Shaping an antibody Fv against a bacterial AMMECR1 domain-containing protein

The starting design was an antibody Fv that met its target, a bacterial AMMECR1 domain-containing protein, with loops from both chains and part of the heavy framework. All structures and changes in binding described here were computed, not measured.

Target sequence: MSSTENNTLNPRQREILLEIARNSIQNGLREGYPLTVNPEDFDPELRKQRASFVTLNRHGQLRGCIGHLQAIQPLVRDVAENAYSAAFNDNRFPPLSEPEFRDLDIHISVLSPAEPMEFDSEGDLLQQLRPGIDGLILEDGYYRGTFLPSVWEQLPTPELFLAHLKQKAGLPPNYWSDTLRVSRYTTESFGKE

Starting design: VH: QVQLQQSGPRLVRPSQTLSLTCAISGDSISKILADWSWIRQSPSRGLEWLGRTDIDEMWDNEYAVSVKSRITVNPDTSRNQFTLQLNSVTPEDTALYYCAREKLTPSTSAKYYWGQGTLVTVSS VL: QSALTQPASVSGSPGQSITISCTGTSSDVGKHLYVTWYQQHPDKAPKVLLYYDDGRASGVSSRFSGSKSGNTASLTISGLQAEDQADYHCSSVTEANVAVFGGGTKLTVL

Predicted starting complex, target first:
Amino acid sequence: MSSTENNTLNPRQREILLEIARNSIQNGLREGYPLTVNPEDFDPELRKQRASFVTLNRHGQLRGCIGHLQAIQPLVRDVAENAYSAAFNDNRFPPLSEPEFRDLDIHISVLSPAEPMEFDSEGDLLQQLRPGIDGLILEDGYYRGTFLPSVWEQLPTPELFLAHLKQKAGLPPNYWSDTLRVSRYTTESFGKE
Amino acid sequence: QVQLQQSGPRLVRPSQTLSLTCAISGDSISKILADWSWIRQSPSRGLEWLGRTDIDEMWDNEYAVSVKSRITVNPDTSRNQFTLQLNSVTPEDTALYYCAREKLTPSTSAKYYWGQGTLVTVSS
Amino acid sequence: QSALTQPASVSGSPGQSITISCTGTSSDVGKHLYVTWYQQHPDKAPKVLLYYDDGRASGVSSRFSGSKSGNTASLTISGLQAEDQADYHCSSVTEANVAVFGGGTKLTVL
């Protein structure tokens, strides 16, 4: 249930980020680089270091998606750079063209910091998971997998979600070890899919 | 049942782009959280994994180092298919090309599916 | 050359048990990365036999079993039958999350 996450942005701030994303892509079409933003021109919440993902769709079909799991820069700058990269530097797609831009739907996810989870057992971990809310990062040695909260739509139970996350990381679905680490985060998402 | 049907040219000239399509039936590329891969096979190299795409994990595709500078794998959710583009081909790219789904379904059984294979010859 | 080493050929008589080895390095098989085994008959796509070292795929006979020790994974076929004559491939994932295959083993049933 995405509407129950901890929202930190008001509707105007969300609109500003969507406008920044769109303008950054337009700047890329015109100039060949992302929109340069000065964080001091924006509300404090938009200047905080936050991780984001920008997803581009056309006619219901994925056209690009770039982002960060870790906060590395002010949110408004992160959105500008991720929007540009989703349009022009996603290695699954050719660079966005001018005709494609007119039909582009932009969706933004802003991530909370990932927090390590504490659990005594797999059963304890499963009971702590919040369907529709939690994104997870699972790690064990070189095995690593990440699911965004939107994956709950396809995998609605904690058991399914965790089993597939293990498979995503390259582990058997019933894998368990004393060295397995799980972190969780949430997203605040808005825009058009 | 899930089936992967391949299509594309059998002859490509050196320096051109090899393009192959893998159409999925019996399942949806956007519905299953799976890796969609291209693998090729030749007498001199055996089986060689080329790369994969994952519709639900949007960081980057993974590509084999040997082809990373020349390869693109594109998902197409509206047509329920994915494509291989391999640029600047040489005769050493002559091989039998397969598309595949490599990740398991929700059950503990391995449910791997391979296309029928497309023999591509690169020559003048 | 493949990153995983398999013998080029193995032969056996009906009813025998045979073992096919797949030897990697400390950065793949020896890092305890899981091995997948494939069977490939002439003119057909490979078919998964075992995944995660020893898990049989659906519909695969219990005559096929897998094991791993150190840097070497093994496929054992017991009660060898004529239809087992095929090529057998192993694969693993490197630390860079890139799949690698062995060179393949041709099994001849005598």

Numbering runs sequentially along each chain, without an antibody scheme. Binder residues are labelled heavy or light, and all others belong to the target.

At the start, heavy Asp56 formed a salt bridge with target Lys168, while heavy Asn61, Tyr63, Asn74 and Pro75 lined the target loop from Asn91 to Phe93. Heavy CDR3 reached the helix bearing His164 and Gln167. The light chain covered target Tyr142, Tyr143 and the stretch from Leu171 to Pro173. Each new design was made from the best so far, called the parent sequence.

Following heavy D54E, predicted affinity increased over the starting design. The aspartate in heavy CDR2 had only grazed Arg92, whereas glutamate made a backbone hydrogen bond to it and a salt bridge with Lys168. The extra methylene probably brought the negative charge within reach of the lysine. This design became the parent sequence.

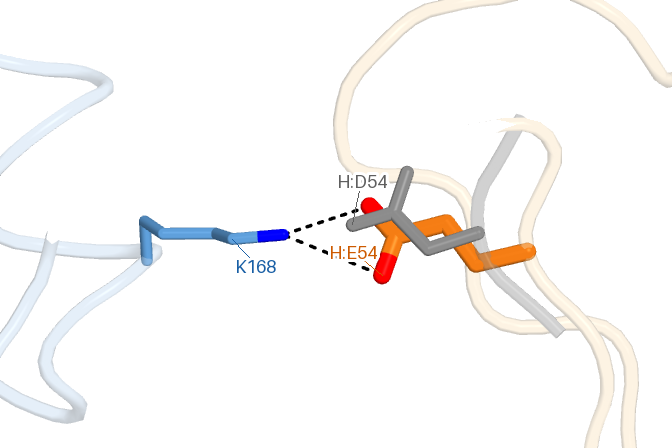
Heavy D54E beside target Lys168, with the old side chain in gray, the new one in orange and the target in blue. These views use one predicted model apiece and draw its polar contacts as dashes; some don't hold up in repeat predictions, and the text doesn't count them.

Engineered into the parent sequence, heavy L33N+E57Q+N61K greatly loosened predicted binding. In the parent, heavy Leu33 lay against His164 and Lys168, heavy Glu57 hydrogen-bonded to Ser150, and heavy Asn61 rested on Arg92. The design had no reliable pose, so repulsion between the new lysine and Arg92 was only one possible cause.

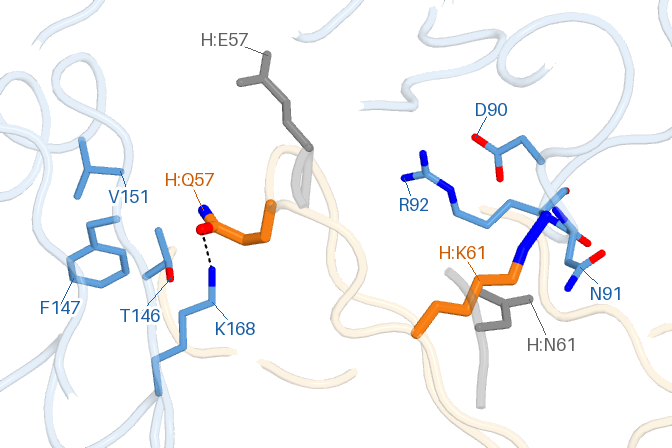
Heavy E57Q+N61K with target Asn91, Arg92, Phe147 and Lys168.

Per the model, heavy D60Q+N61I with light L33I probably lowered affinity. Removing heavy Asp60 took a like charge away from Asp90, and light Ile33 gained a backbone hydrogen bond to Tyr143. However, heavy position 61 lost its bond to Asn91, and heavy Glu54, Asp56 and Asn74 lost theirs to Arg92. Those losses seemed to outweigh the gains.

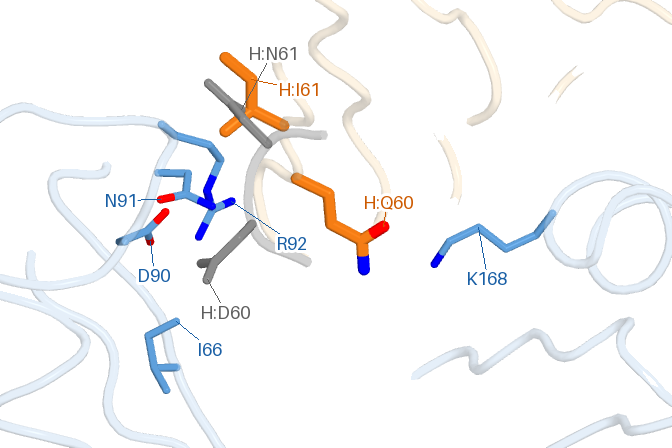
Heavy D60Q+N61I with target Asp90, Asn91 and Arg92.

The design with heavy W59Y+N61Y and light Y52N was a far weaker predicted binder than the parent sequence. Light Tyr52 had covered Leu171 and Pro172, a surface asparagine would struggle to match, while heavy Tyr61 added bulk at a position beside Asn91 and Arg92. Either could have hurt, but the modelled complex was too uncertain to tell.

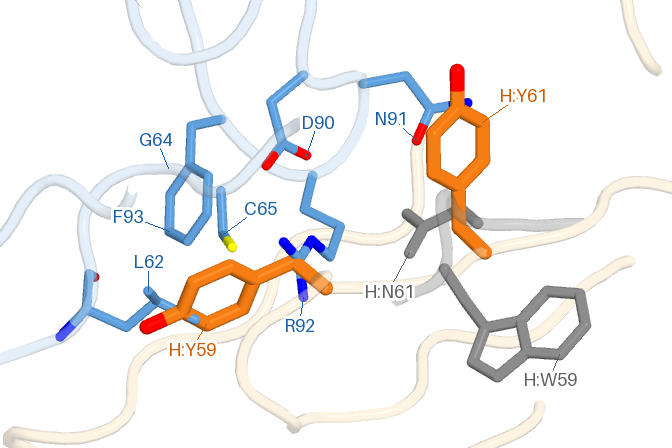
Heavy W59Y+N61Y laid onto the earlier pose, near target Cys65, Asp90, Asn91 and Arg92.

After heavy I32M+I55L and light Y34W, computed affinity fell sharply. Heavy Ile32 had nestled against Phe147, Val151 and Gln154, and light Tyr34 against Tyr143, Leu171 and Pro172. The longer methionine or wider tryptophan may have fitted poorly, although no dependable structure emerged to show it.

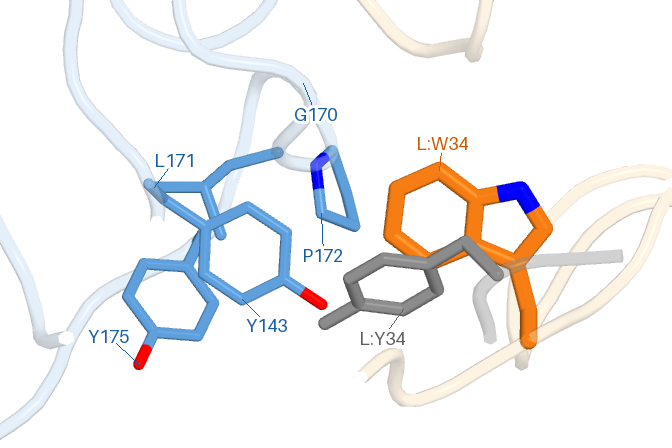
Light Y34W laid onto the earlier pose, near target Tyr143, Leu171 and Pro172.

Introducing heavy M58S+N61H and light H32V loosened modelled binding. Heavy Met58 had filled a largely nonpolar patch of Phe53, Leu69, Thr146 and Leu148, whereas serine merely brushed Cys65. Heavy His61 made little contact, and heavy Glu54 lost its salt bridge. New contacts from light Val32 to Tyr143 and Tyr175 apparently could not compensate.

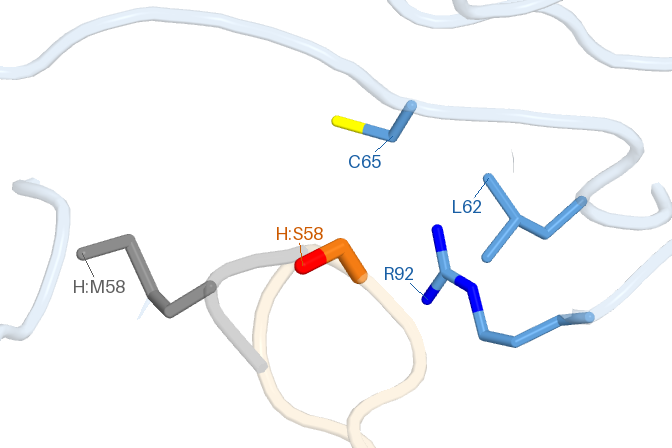
Heavy M58S near target Leu62, Cys65 and Arg92, with the old binder laid onto the new pose.

According to the model, heavy I32V probably left affinity about the same. Valine kept the backbone hydrogen bond to Gln154 and traded contact with Phe147 and Val151 for Leu155. A smaller branched side chain thus seemed acceptable, but it was not carried forward.

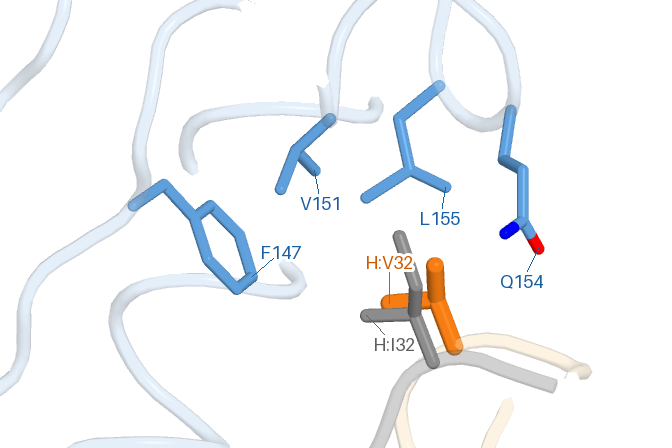
Heavy I32V with target Phe147, Val151, Gln154 and Leu155.

The design carrying heavy L33E+K103W+T105N was predicted to bind more weakly than the parent sequence. Heavy Glu33 gained a hydrogen bond to His164, and heavy Trp103 gained one to the Gln167 backbone. Elsewhere, heavy Glu57 lost its bond to Ser150 and heavy Thr77 its bond to Gln61, suggesting that the local gains cost some of the wider fit.

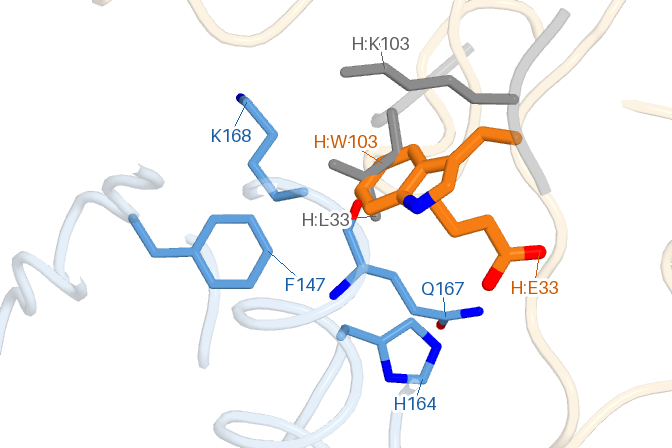
Heavy L33E+K103W with target Phe147, His164, Gln167 and Lys168.

Following heavy W59F, predicted affinity was maintained. Tryptophan had leaned on Lys168, while phenylalanine only skimmed Arg92, so the larger ring's contact appeared dispensable. The parent sequence stayed unchanged.

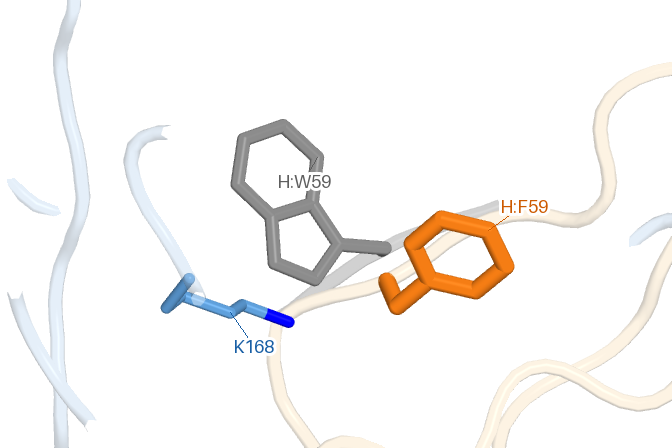
Heavy W59F with target Lys168.

Built into the parent sequence, heavy M58D with light K31M+Y52I severely weakened computed binding. The replacements removed light Lys31 and Tyr52, which had hydrogen-bonded to Tyr142 and the Leu171 backbone respectively, and put a charge where methionine had met Phe53 and Leu148. Burying a carboxylate is usually costly, but without a trustworthy pose the blame could not be assigned.

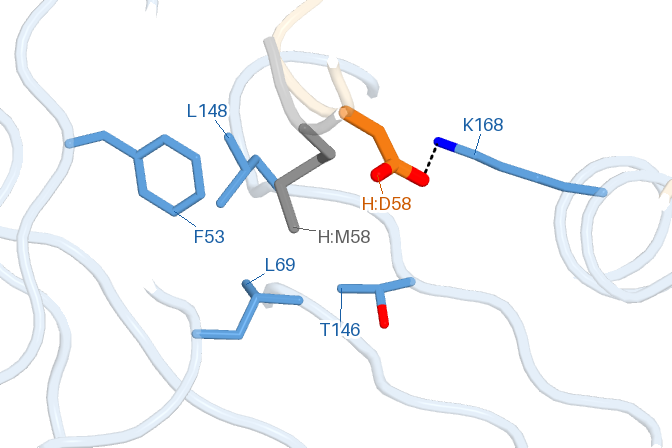
Heavy M58D with target Phe53, Leu69, Thr146 and Leu148.

Per the model, heavy K31G+T105S probably did not alter affinity. Heavy Lys31 had made only glancing contact with Gln154, as had heavy Thr105 with His164 and Gln167. Their smaller successors made no lasting contact, so there was presumably little to lose. The parent sequence was retained.

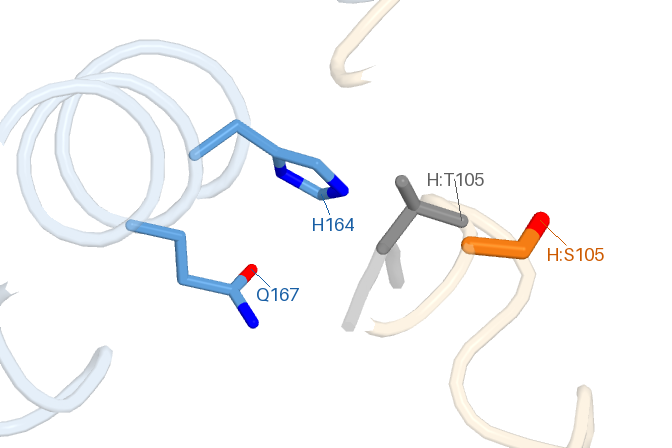
Heavy T105S with target His164 and Gln167.

With heavy S30L and light E95V, the design was a much weaker predicted binder. Light Glu95 had rested against Tyr142, and heavy Ser30 had scarcely reached Gln154. Both positions went from polar to nonpolar, and the complex could no longer be placed with confidence. The modest old contacts did not explain so large a drop.

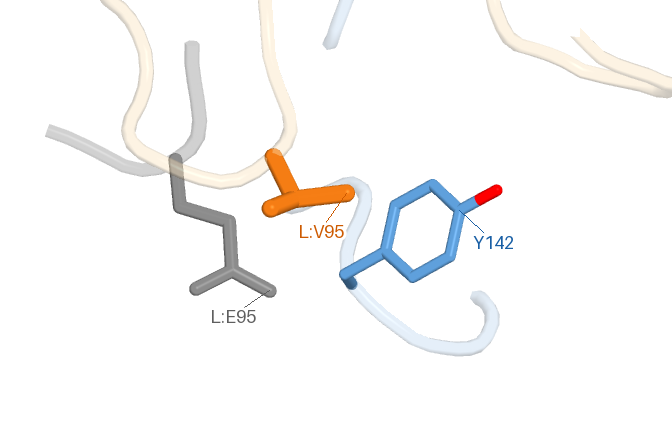
Light E95V with target Tyr142.

After heavy E54R, modelled affinity dropped far below that of the parent sequence. Glutamate had paired with Lys168, and the arginine design found no convincing pose. Repulsion from the lysine, perhaps worsened by bulk, was the likely cause. This fitted the order at the position: the long acid first, the short acid next and the base last.

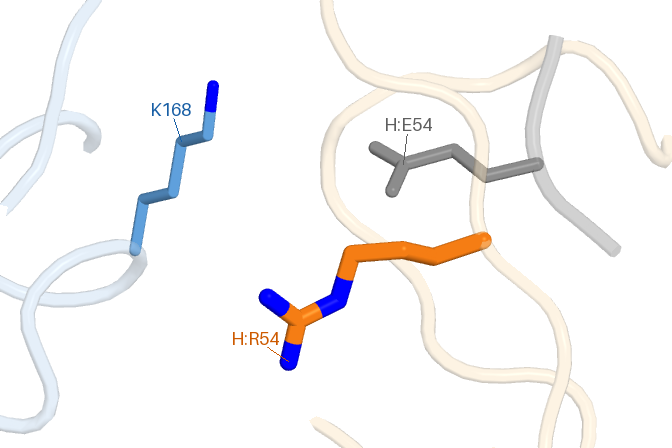
Heavy E54R with target Lys168.

Placed in the parent sequence, heavy P106L preserved predicted binding. Proline had touched His164 alone, while leucine also reached Ala163, Gln167 and Pro173. The broader contact brought no clear benefit by itself, and this design was set aside.

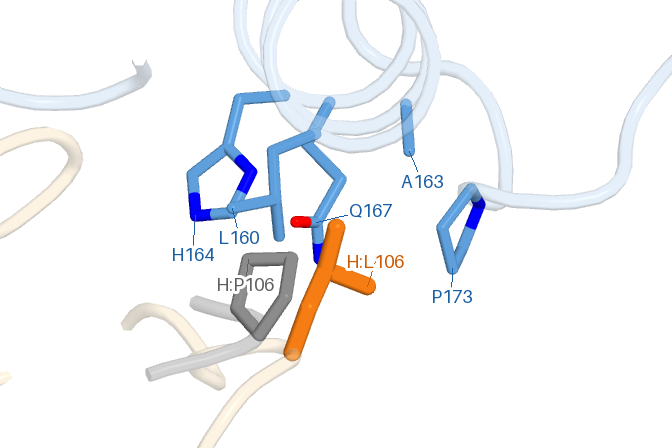
Heavy P106L with target Ala163, His164, Gln167 and Pro173.

The model indicated that heavy M58I+W59F+P106L probably boosted affinity. Heavy Ile58 kept contact with Phe53, Thr146 and Leu148 and added a backbone hydrogen bond to Lys168. Heavy Phe59 made one to Arg92, and heavy Leu106 spread across Leu160, Ala163, His164 and Pro173. Since the last two replacements had each been neutral alone, the gain likely came from the isoleucine or from the combination. This design became the parent sequence.

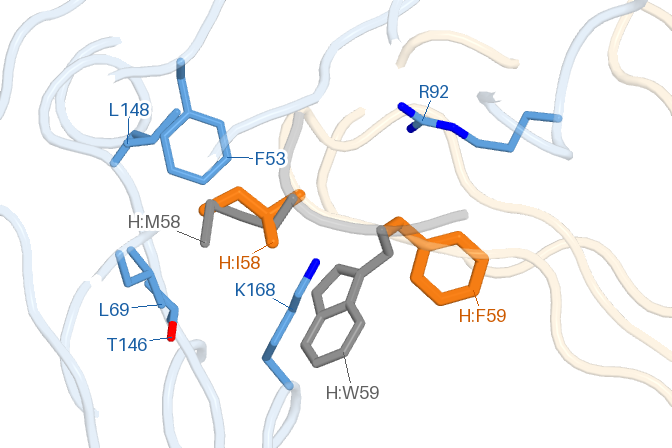
Heavy M58I+W59F with target Phe53, Arg92, Leu148 and Lys168.

The design with heavy D56E and light L33D was predicted to be weaker than its parent. Heavy Glu56 kept the aspartate's bonds to Arg92 and Lys168, but the light chain contacts shifted. Light Tyr34 left Tyr143 for Gly170, and light Tyr52 gave up Leu171 while bonding to Gln167. The new charge at light position 33 may have unsettled this largely nonpolar region.

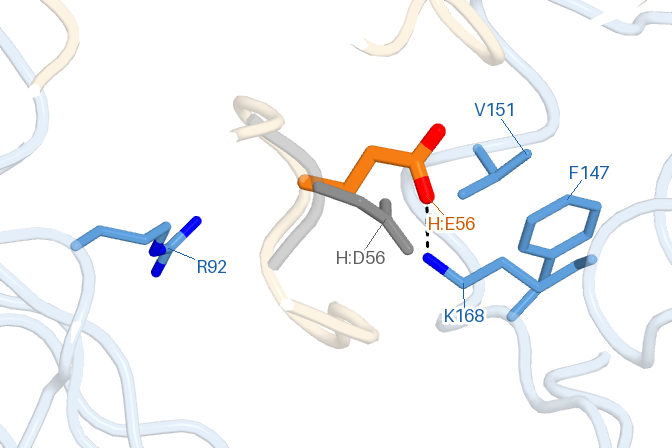
Heavy D56E with target Arg92, Phe147, Val151 and Lys168.

Following heavy D56E+T105S, predicted affinity rose above that of the parent sequence. Heavy Glu56 again kept the bonds to Arg92 and Lys168, and now also lay against the lysine. Heavy Ser105 made no persistent contact, while light Leu33 settled onto Tyr143. The glutamate was the likelier contributor, though it was never tried alone, and the result pointed to light L33D as the previous design's liability. Both heavy replacements were kept.

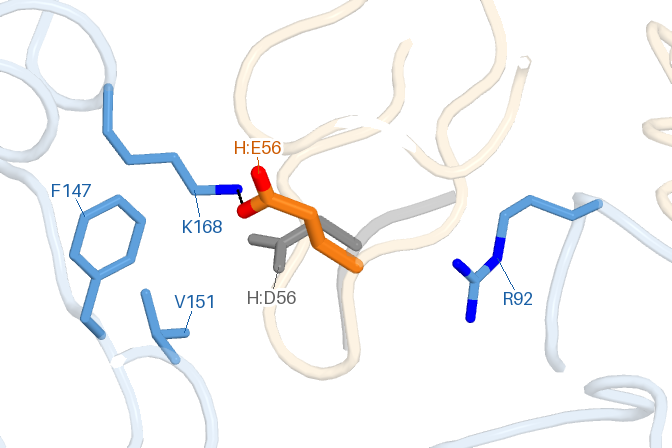
Heavy D56E among target Arg92, Phe147, Val151 and Lys168.

That design was the best overall, carrying heavy D54E+D56E+M58I+W59F+T105S+P106L with an unchanged light chain. It was predicted to bind far better than the start, through a confidently modelled interface.

Final design: VH: QVQLQQSGPRLVRPSQTLSLTCAISGDSISKILADWSWIRQSPSRGLEWLGRTEIEEIFDNEYAVSVKSRITVNPDTSRNQFTLQLNSVTPEDTALYYCAREKLSLSTSAKYYWGQGTLVTVSS VL: QSALTQPASVSGSPGQSITISCTGTSSDVGKHLYVTWYQQHPDKAPKVLLYYDDGRASGVSSRFSGSKSGNTASLTISGLQAEDQADYHCSSVTEANVAVFGGGTKLTVL

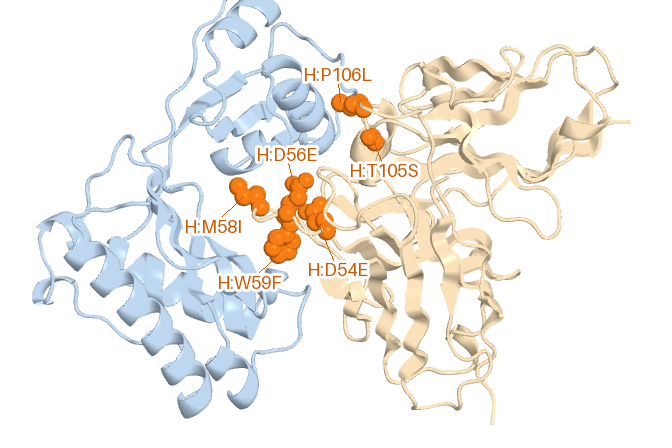
The final complex, with the target in pale blue, the binder in pale orange and the side chains that differ from the start as orange spheres.

The predictions favored an interface centred on heavy CDR2. Glutamates at heavy 54 and 56 paired with target Lys168 and made backbone hydrogen bonds to Arg92, while heavy Glu57 bonded to Ser150. Heavy 58 did best with a nonpolar side chain, isoleucine, against Phe53, Thr146 and Leu148. Phenylalanine sufficed at heavy 59, and heavy Asn61 joined the framework in holding the target loop from Asn91 to Phe93.

Around that centre, the favored designs had a branched nonpolar residue at heavy 32 near Gln154, and leucines at heavy 33 and 106 beside His164. They kept light Tyr34 and Tyr52 over target Leu171 and Pro172, light Leu33 beside Tyr143, and light Lys31 and Glu95 at Tyr142. Heavy 31 and 105 tolerated small side chains.

The predictions argued most clearly against a positive charge at heavy 54. With less certainty, because the replacements came in groups, they also disfavored small polar or acidic residues at heavy 58, an acid at light 33, and replacing heavy Asn61 or the contacting light tyrosines. New contacts did not pay when the existing bonds to Arg92, Ser150 or Lys168 were lost in exchange.